A binder at this site on the hypervirulence associated protein TUDOR domain-containing protein faced a mixed chemical surface. Across its strands and loops, branched hydrocarbon side chains lay among lysines and arginines, whose long nonpolar stems end in a positive charge.

Target sequence: MAQRFKVGDHVTWNSEAGHVSGRIIRVHTSDTTYKGHNRRASKEEPQYEIKSDKTDHIAMHKDSALSQVDE

Starting nanobody: QVQLQESGGGLVQAGGSLRLSCATSTHLDDSWIVAWFRQAPGKEREFVAVLILIADYTDYANSVKNRFTISRDNAKNTVYLQMNSLKPEDTAVYYCAAVREAYNIERPEEWDNWGQGTQVTVSS

Here is the predicted structure of the unmutated complex.
Amino acid sequence: MAQRFKVGDHVTWNSEAGHVSGRIIRVHTSDTTYKGHNRRASKEEPQYEIKSDKTDHIAMHKDSALSQVDE
Amino acid sequence: QVQLQESGGGLVQAGGSLRLSCATSTHLDDSWIVAWFRQAPGKEREFVAVLILIADYTDYANSVKNRFTISRDNAKNTVYLQMNSLKPEDTAVYYCAAVREAYNIERPEEWDNWGQGTQVTVSS
């Protein structure tokens, strides 16, 4: 499936600060600009905006960098 | 299935403020996503604001950022849109919408619960 995650899904990924988690707040299936950087996105490899569970930080990661958190 | 009813629309002068209300037929737990859309004459329905309850996150169309605020009263089954610094370009029918699952929140097709709409008219 091209899009594994929907808005509100709980996901985890690895960062320089360690293993972190958050909620999907936006799905991009076409190229976008994020924090001054161009980010490639497609239906086959979406980019997700994620709000961190512990902070107000918002990150953007491609589908392949994310795993579902079982709740 | 939830029923939605908007209120609070009306005629206001440019620069004025209005608060729209969206009453929901039942309490919306954190699994719900709620939004406001609007439709001006001759245009398609367009995204205005979203509240993603489980993430405690709000977002807005660029044209309304810093002027409009979406919120919810947890004690009442009501979602609000506070509209400040209104412009004639904000003239439209405003709709609230709710959904439990969405991939692209800005697309009206993703939303399956809609109110009847409330008219907002901003005069110059």

All structures and binding outcomes described here were inferred by computation, and none was measured. Nanobody residues are numbered sequentially, without an antibody numbering scheme. Each candidate was made from, and compared with, the best design so far, called the parent sequence, and all substitutions were in the binder.

The first candidate combined I52F and D56S in CDR2. I52 had rested against target V7 and I25, while D56 had made a backbone hydrogen bond to target K51. The pair came out far behind in the prediction. No reliable binding arrangement emerged, so the contacts offered no explanation, although a rigid phenyl ring may have been too large for the space that isoleucine filled.

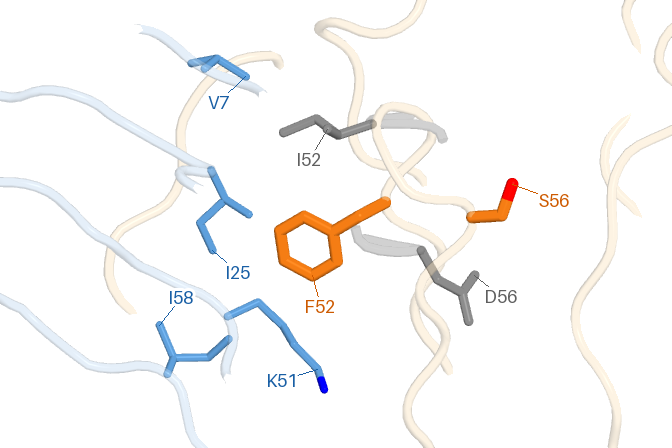
I52F and D56S with target V7, I25, K51 and I58, showing old side chains in gray, new ones in orange and target residues in blue. Throughout, dashed lines are the polar contacts of just the one model drawn; a bond that most other predictions lack is treated as absent in the text.

N104D changed a CDR3 asparagine that had no persistent contact with the target. The modelled interaction got stronger, and this candidate became the parent sequence. The aspartate had no persistent partner either, so direct contacts did not account for the gain. Longer-range attraction between its negative charge and the basic site was a possible cause.

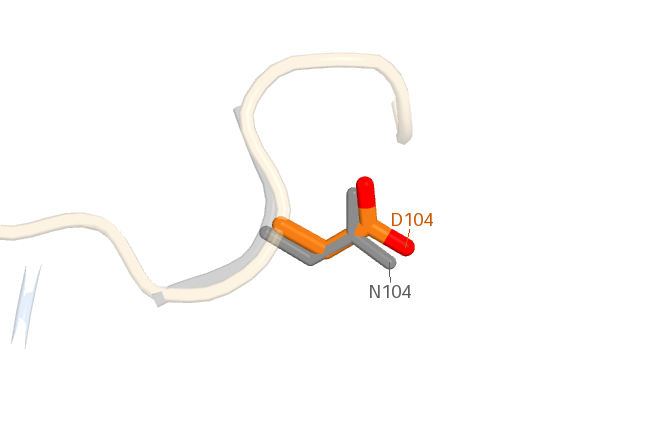
N104D, with no target residue near enough to be drawn.

A102I and I105P came together in CDR3, where A102 had formed a backbone-to-backbone hydrogen bond with target V7 and I105 had leaned on the same valine. By the model, this candidate was more likely to bind, and both substitutions were carried forward. I102 kept the hydrogen bond and added packing against target V7, while P105 touched target V7 and R26. Nearby, binder Y103 gained packing and a backbone-to-backbone hydrogen bond with target V27, and binder D104 reached target R26. In exchange, the backbone hydrogen bonds from binder A55 and D56 to target K51 disappeared, as did the salt bridge from binder D59 to target R26. Proline may have steadied the loop while isoleucine buried more nonpolar surface, but their contributions could not be separated.

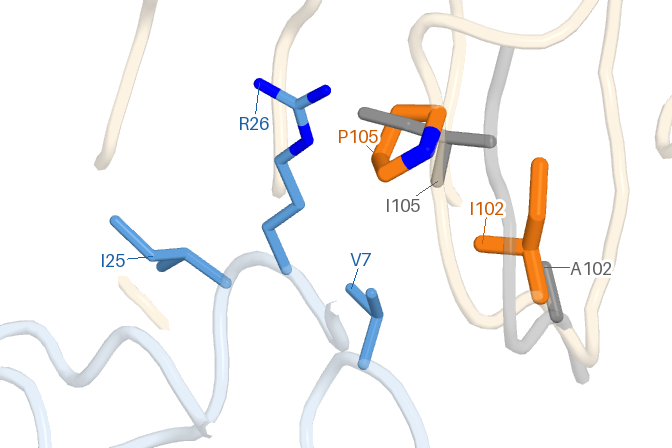
A102I and I105P with target V7, I25 and R26.

I52K and I54Q replaced two CDR2 isoleucines, the first lying against target V7 and I25 and the second against target G8 and R23. The modelled interaction became much weaker, and the nanobody could not be placed with confidence. Polar groups are costly to bury against hydrocarbon, which was a likely cause, and the lysine also brought positive charge to an already basic site.

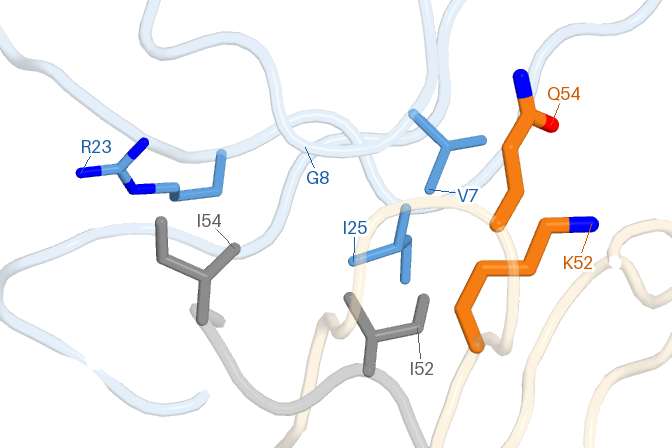
I52K and I54Q with target V7, G8, R23 and I25.

Next came I33V in CDR1 and Y103D in CDR3. I33 had touched target V7, and Y103 had spread across target Q3, F5, K6 and V27. The prediction put this candidate behind the parent sequence. V33 only grazed target V7. D103 kept the packing and backbone bond with target V27 and formed a hydrogen bond to target Q3, but no longer reached target F5 or K6. A small polar side chain probably could not replace the broad coverage of the ring, though the valine may have contributed.

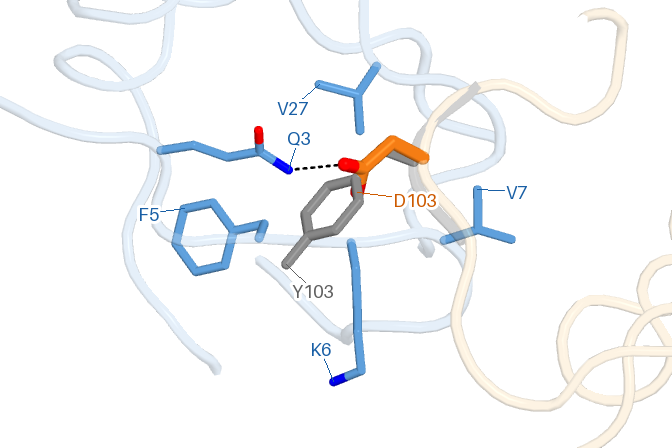
Y103D with target Q3, F5, K6, V7 and V27.

Another candidate carried I33V, A55V, I102A and E106D. I33 and I102 had both contacted target V7, A55 had lain against target R23, and E106 had packed along target R26 and formed a salt bridge with it. This combination was far less likely to bind, by the model. Each position nevertheless kept its partner, and D106 retained the salt bridge while losing the packing. The contacts explained little of so large a drop, although shortening three side chains at once may have loosened the fit.

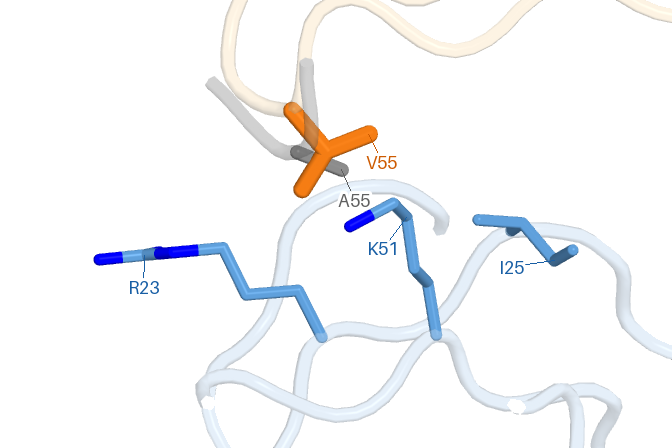
A55V with target R23, I25 and K51.

I54A and Y57N altered CDR2, where I54 had covered target G8 and R23, and Y57 had lain across target I25, K51 and I58. The candidate fell far behind in the prediction. A54 reached only target R23 and N57 only target K51, while binder D59 now sat near the similarly charged target E49. Lost nonpolar coverage was the likely cost, perhaps compounded by that repulsion.

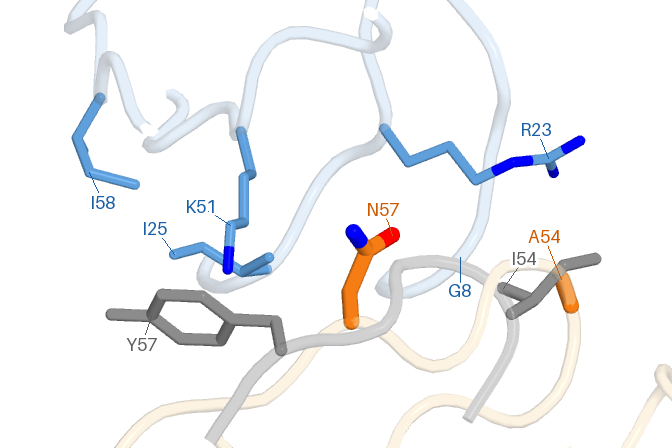
I54A and Y57N with target G8, R23, I25, K51 and I58.

Y57N was then paired with I102A, changing both the tyrosine over target I25, K51 and I58 and the isoleucine at target V7. The modelled interaction weakened sharply. There was no dependable structure from which to read new contacts, but removing side-chain bulk from CDR2 and CDR3 together plausibly left too little to hold the nanobody in place.

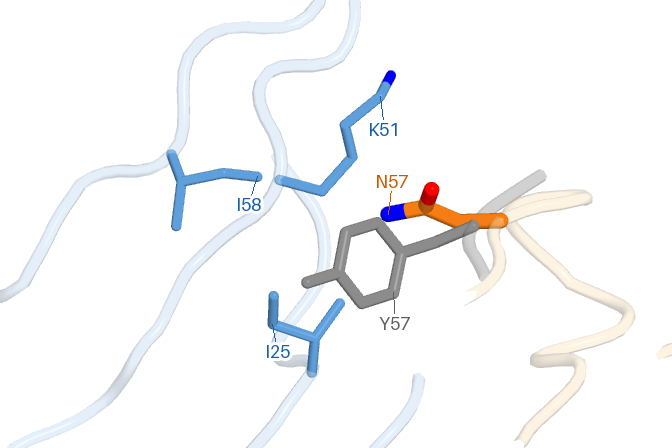
Y57N with target I25, K51 and I58, the variant overlaid on the earlier design's pose.

Y57D changed that same tyrosine, with its contacts to target I25, K51 and I58, on its own. Binding became much less likely, by the model. The aspartate still touched target I25 and K51 and even formed a salt bridge with the lysine, but it lost target I58. This suggested that the broad aromatic surface was worth more here than a charge pair, which must repay the cost of stripping water from both partners.

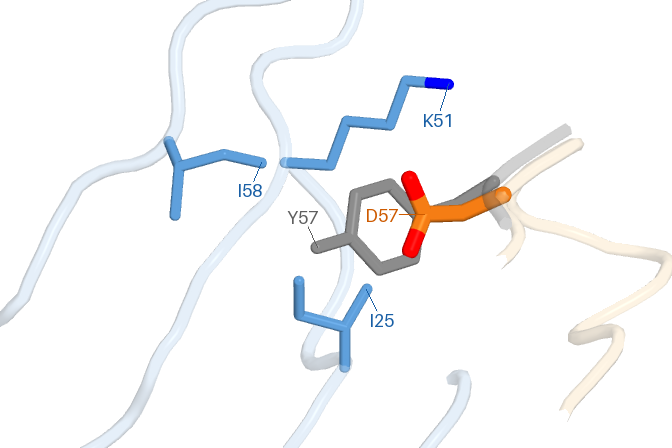
Y57D with target I25, K51 and I58.

A55L enlarged the CDR2 alanine that sat against target R23. The prediction was essentially unchanged, and the parent sequence was retained. Leucine reached both target R23 and K51, but binder I54 lost target G8 and binder Y57 lost target I58. The gains and losses appeared to cancel.

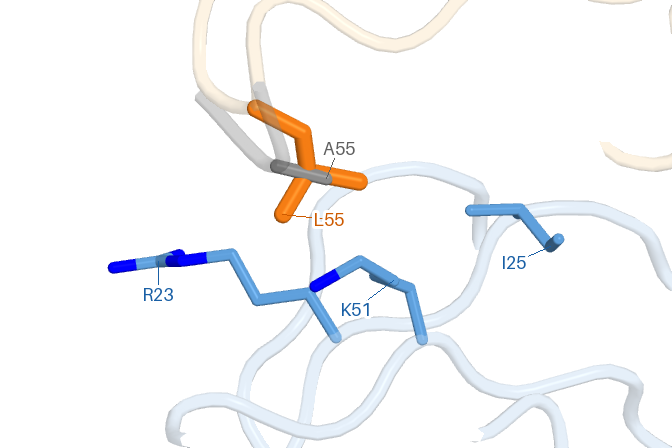
A55L with target R23, I25 and K51.

A55W placed a tryptophan at the same position beside target R23. The modelled interaction got weaker. The indole touched target G8, R23 and I25, while binder I52 lost target I25 and binder I54 lost target G8 and R23. The large ring seemed to win its contacts by displacing its neighbors from surface they had already covered.

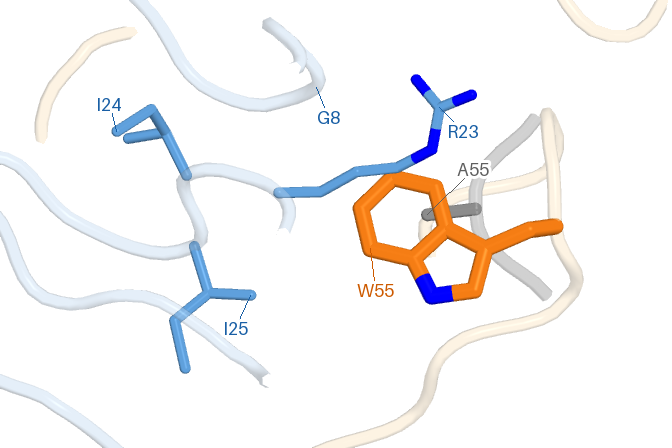
A55W with target G8, R23, I24 and I25, the old binder overlaid on the new pose.

I52L was combined with D104N. In the parent sequence, I52 touched target V7 and I25, and D104 lay against target R26 and formed a salt bridge with it. This candidate came out far behind in the prediction. L52 shifted to target V7 and G8, and N104 stayed against the arginine without the salt bridge. Binder I54, Y57 and E106 also lost packing against target G8, I58 and R26, respectively. Removing the charge probably mattered, given the earlier result for N104D, and leucine's different branching may have unsettled CDR2.

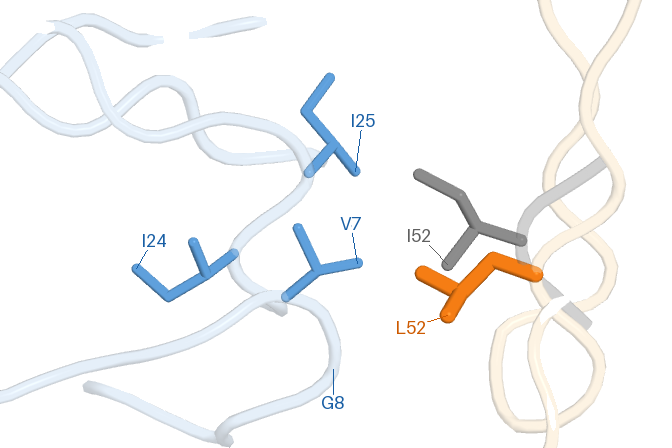
I52L with target V7, G8, I24 and I25.

D30R, I33V, A55L and E106Q spanned all three CDRs. D30 had no regular partner, I33 touched target V7, A55 touched target R23, and E106 had both packing and a salt bridge with target R26. The modelled interaction got stronger, and all four substitutions entered the parent sequence. R30 made no lasting contact, V33 only brushed target V7, and L55 reached target R23 and K51. As with A55L alone, binder I54 lost target G8 and binder Y57 lost target I58. Q106 stayed along target R26 with a hydrogen bond in place of the salt bridge, suggesting that charge was dispensable at this position. The contacts did not reveal the source of the gain, and no single substitution could be credited.

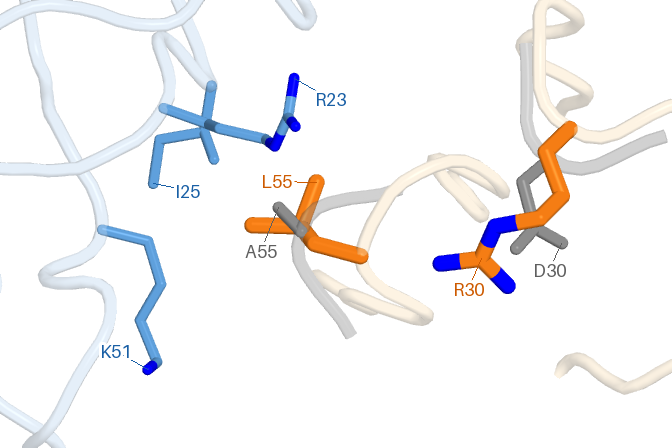
A55L and D30R with target R23, I25 and K51.

L55W and P105L replaced the leucine against target R23 and K51 and the proline against target V7 and R26. By the model, the result was far less likely to bind, and no trustworthy placement was found. Tryptophan may have crowded CDR2, as it appeared to before, while losing proline may have made CDR3 more flexible.

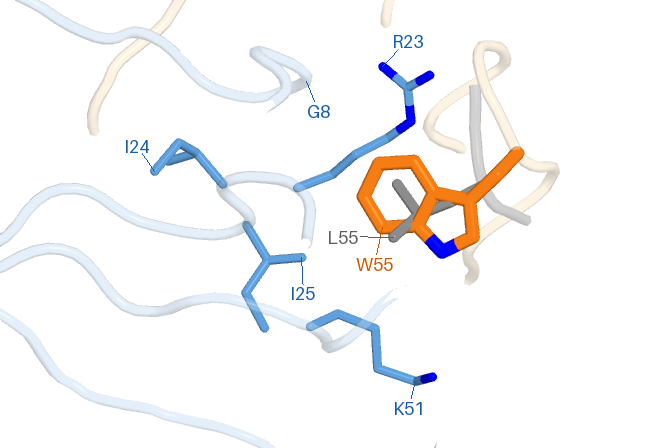
L55W with target G8, R23, I24, I25 and K51.

I52L was also tried with I54S, at a stage when I52 contacted target V7 and I25, and I54 contacted target R23. The candidate came out behind in the prediction. This time L52 kept both partners, whereas S54 left target R23 and scarcely reached target G8. Lost packing along the arginine was the most visible explanation, though an effect of leucine's shape could not be excluded.

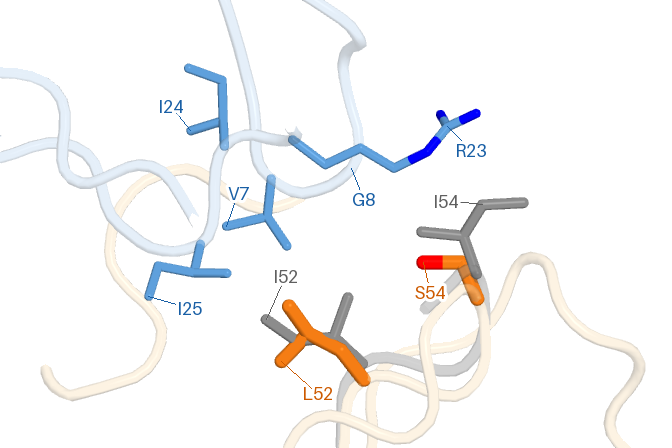
I52L and I54S with target V7, G8, R23, I24 and I25.

I102L and P105R changed the CDR3 isoleucine bonded through its backbone to target V7 and the proline resting on target V7 and R26. The modelled interaction got much weaker. L102 preserved the hydrogen bond and packing, but R105 lost target V7 and brought its positive charge up against target R26. Binder R107 likewise approached target K43, binder Y103 lost its backbone bond and packing with target V27, and binder L55 lost target K51. Charge repulsion and a rearranged loop were the likely causes.

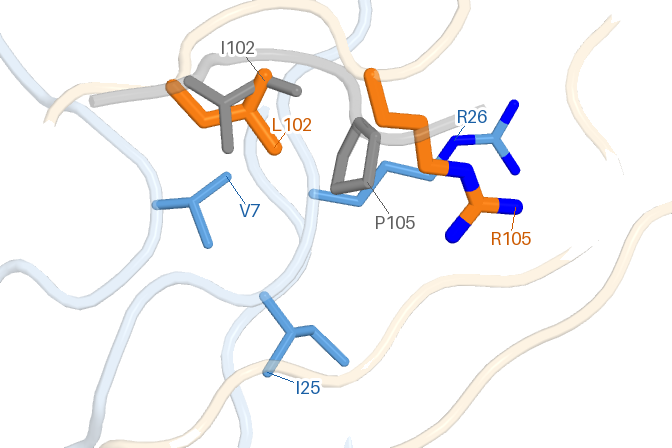
I102L and P105R with target V7, I25 and R26.

The best design overall carried D30R, I33V, A55L, A102I, N104D, I105P and E106Q. It came out far ahead of the starting nanobody in the prediction, with a confidently modelled interface.

Final sequence: QVQLQESGGGLVQAGGSLRLSCATSTHLDRSWVVAWFRQAPGKEREFVAVLILILDYTDYANSVKNRFTISRDNAKNTVYLQMNSLKPEDTAVYYCAAVREIYDPQRPEEWDNWGQGTQVTVSS

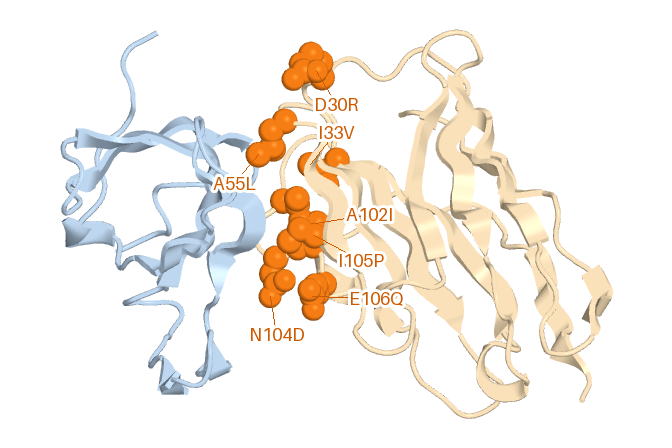
The whole final complex, with the target in pale blue, the binder in pale orange and side chains that differ from the start as orange spheres.

Taken together, the predictions favored nonpolar coverage from CDR2: isoleucine at binder position 52 over target V7 and I25, isoleucine at 54 along target R23, and tyrosine at 57 across target I25 and K51. Binder position 55 accepted alanine or leucine. In CDR3, they favored I102 and Y103, backbone-bonded to target V7 and V27 with the tyrosine also covering target Q3, F5 and K6, while binder E101 lay against that lysine. Around target R26, the preferred binder residues were an aspartate at 104, a proline at 105 and a long polar side chain such as glutamine at 106. The predictions disfavored aspartate at 57 and tryptophan at 55, each tested alone. On the less direct evidence of combined substitutions, they also disfavored aromatic, charged or differently branched residues at 52, small or polar replacements at 54 and 103, and a positive charge at 105 facing target R26.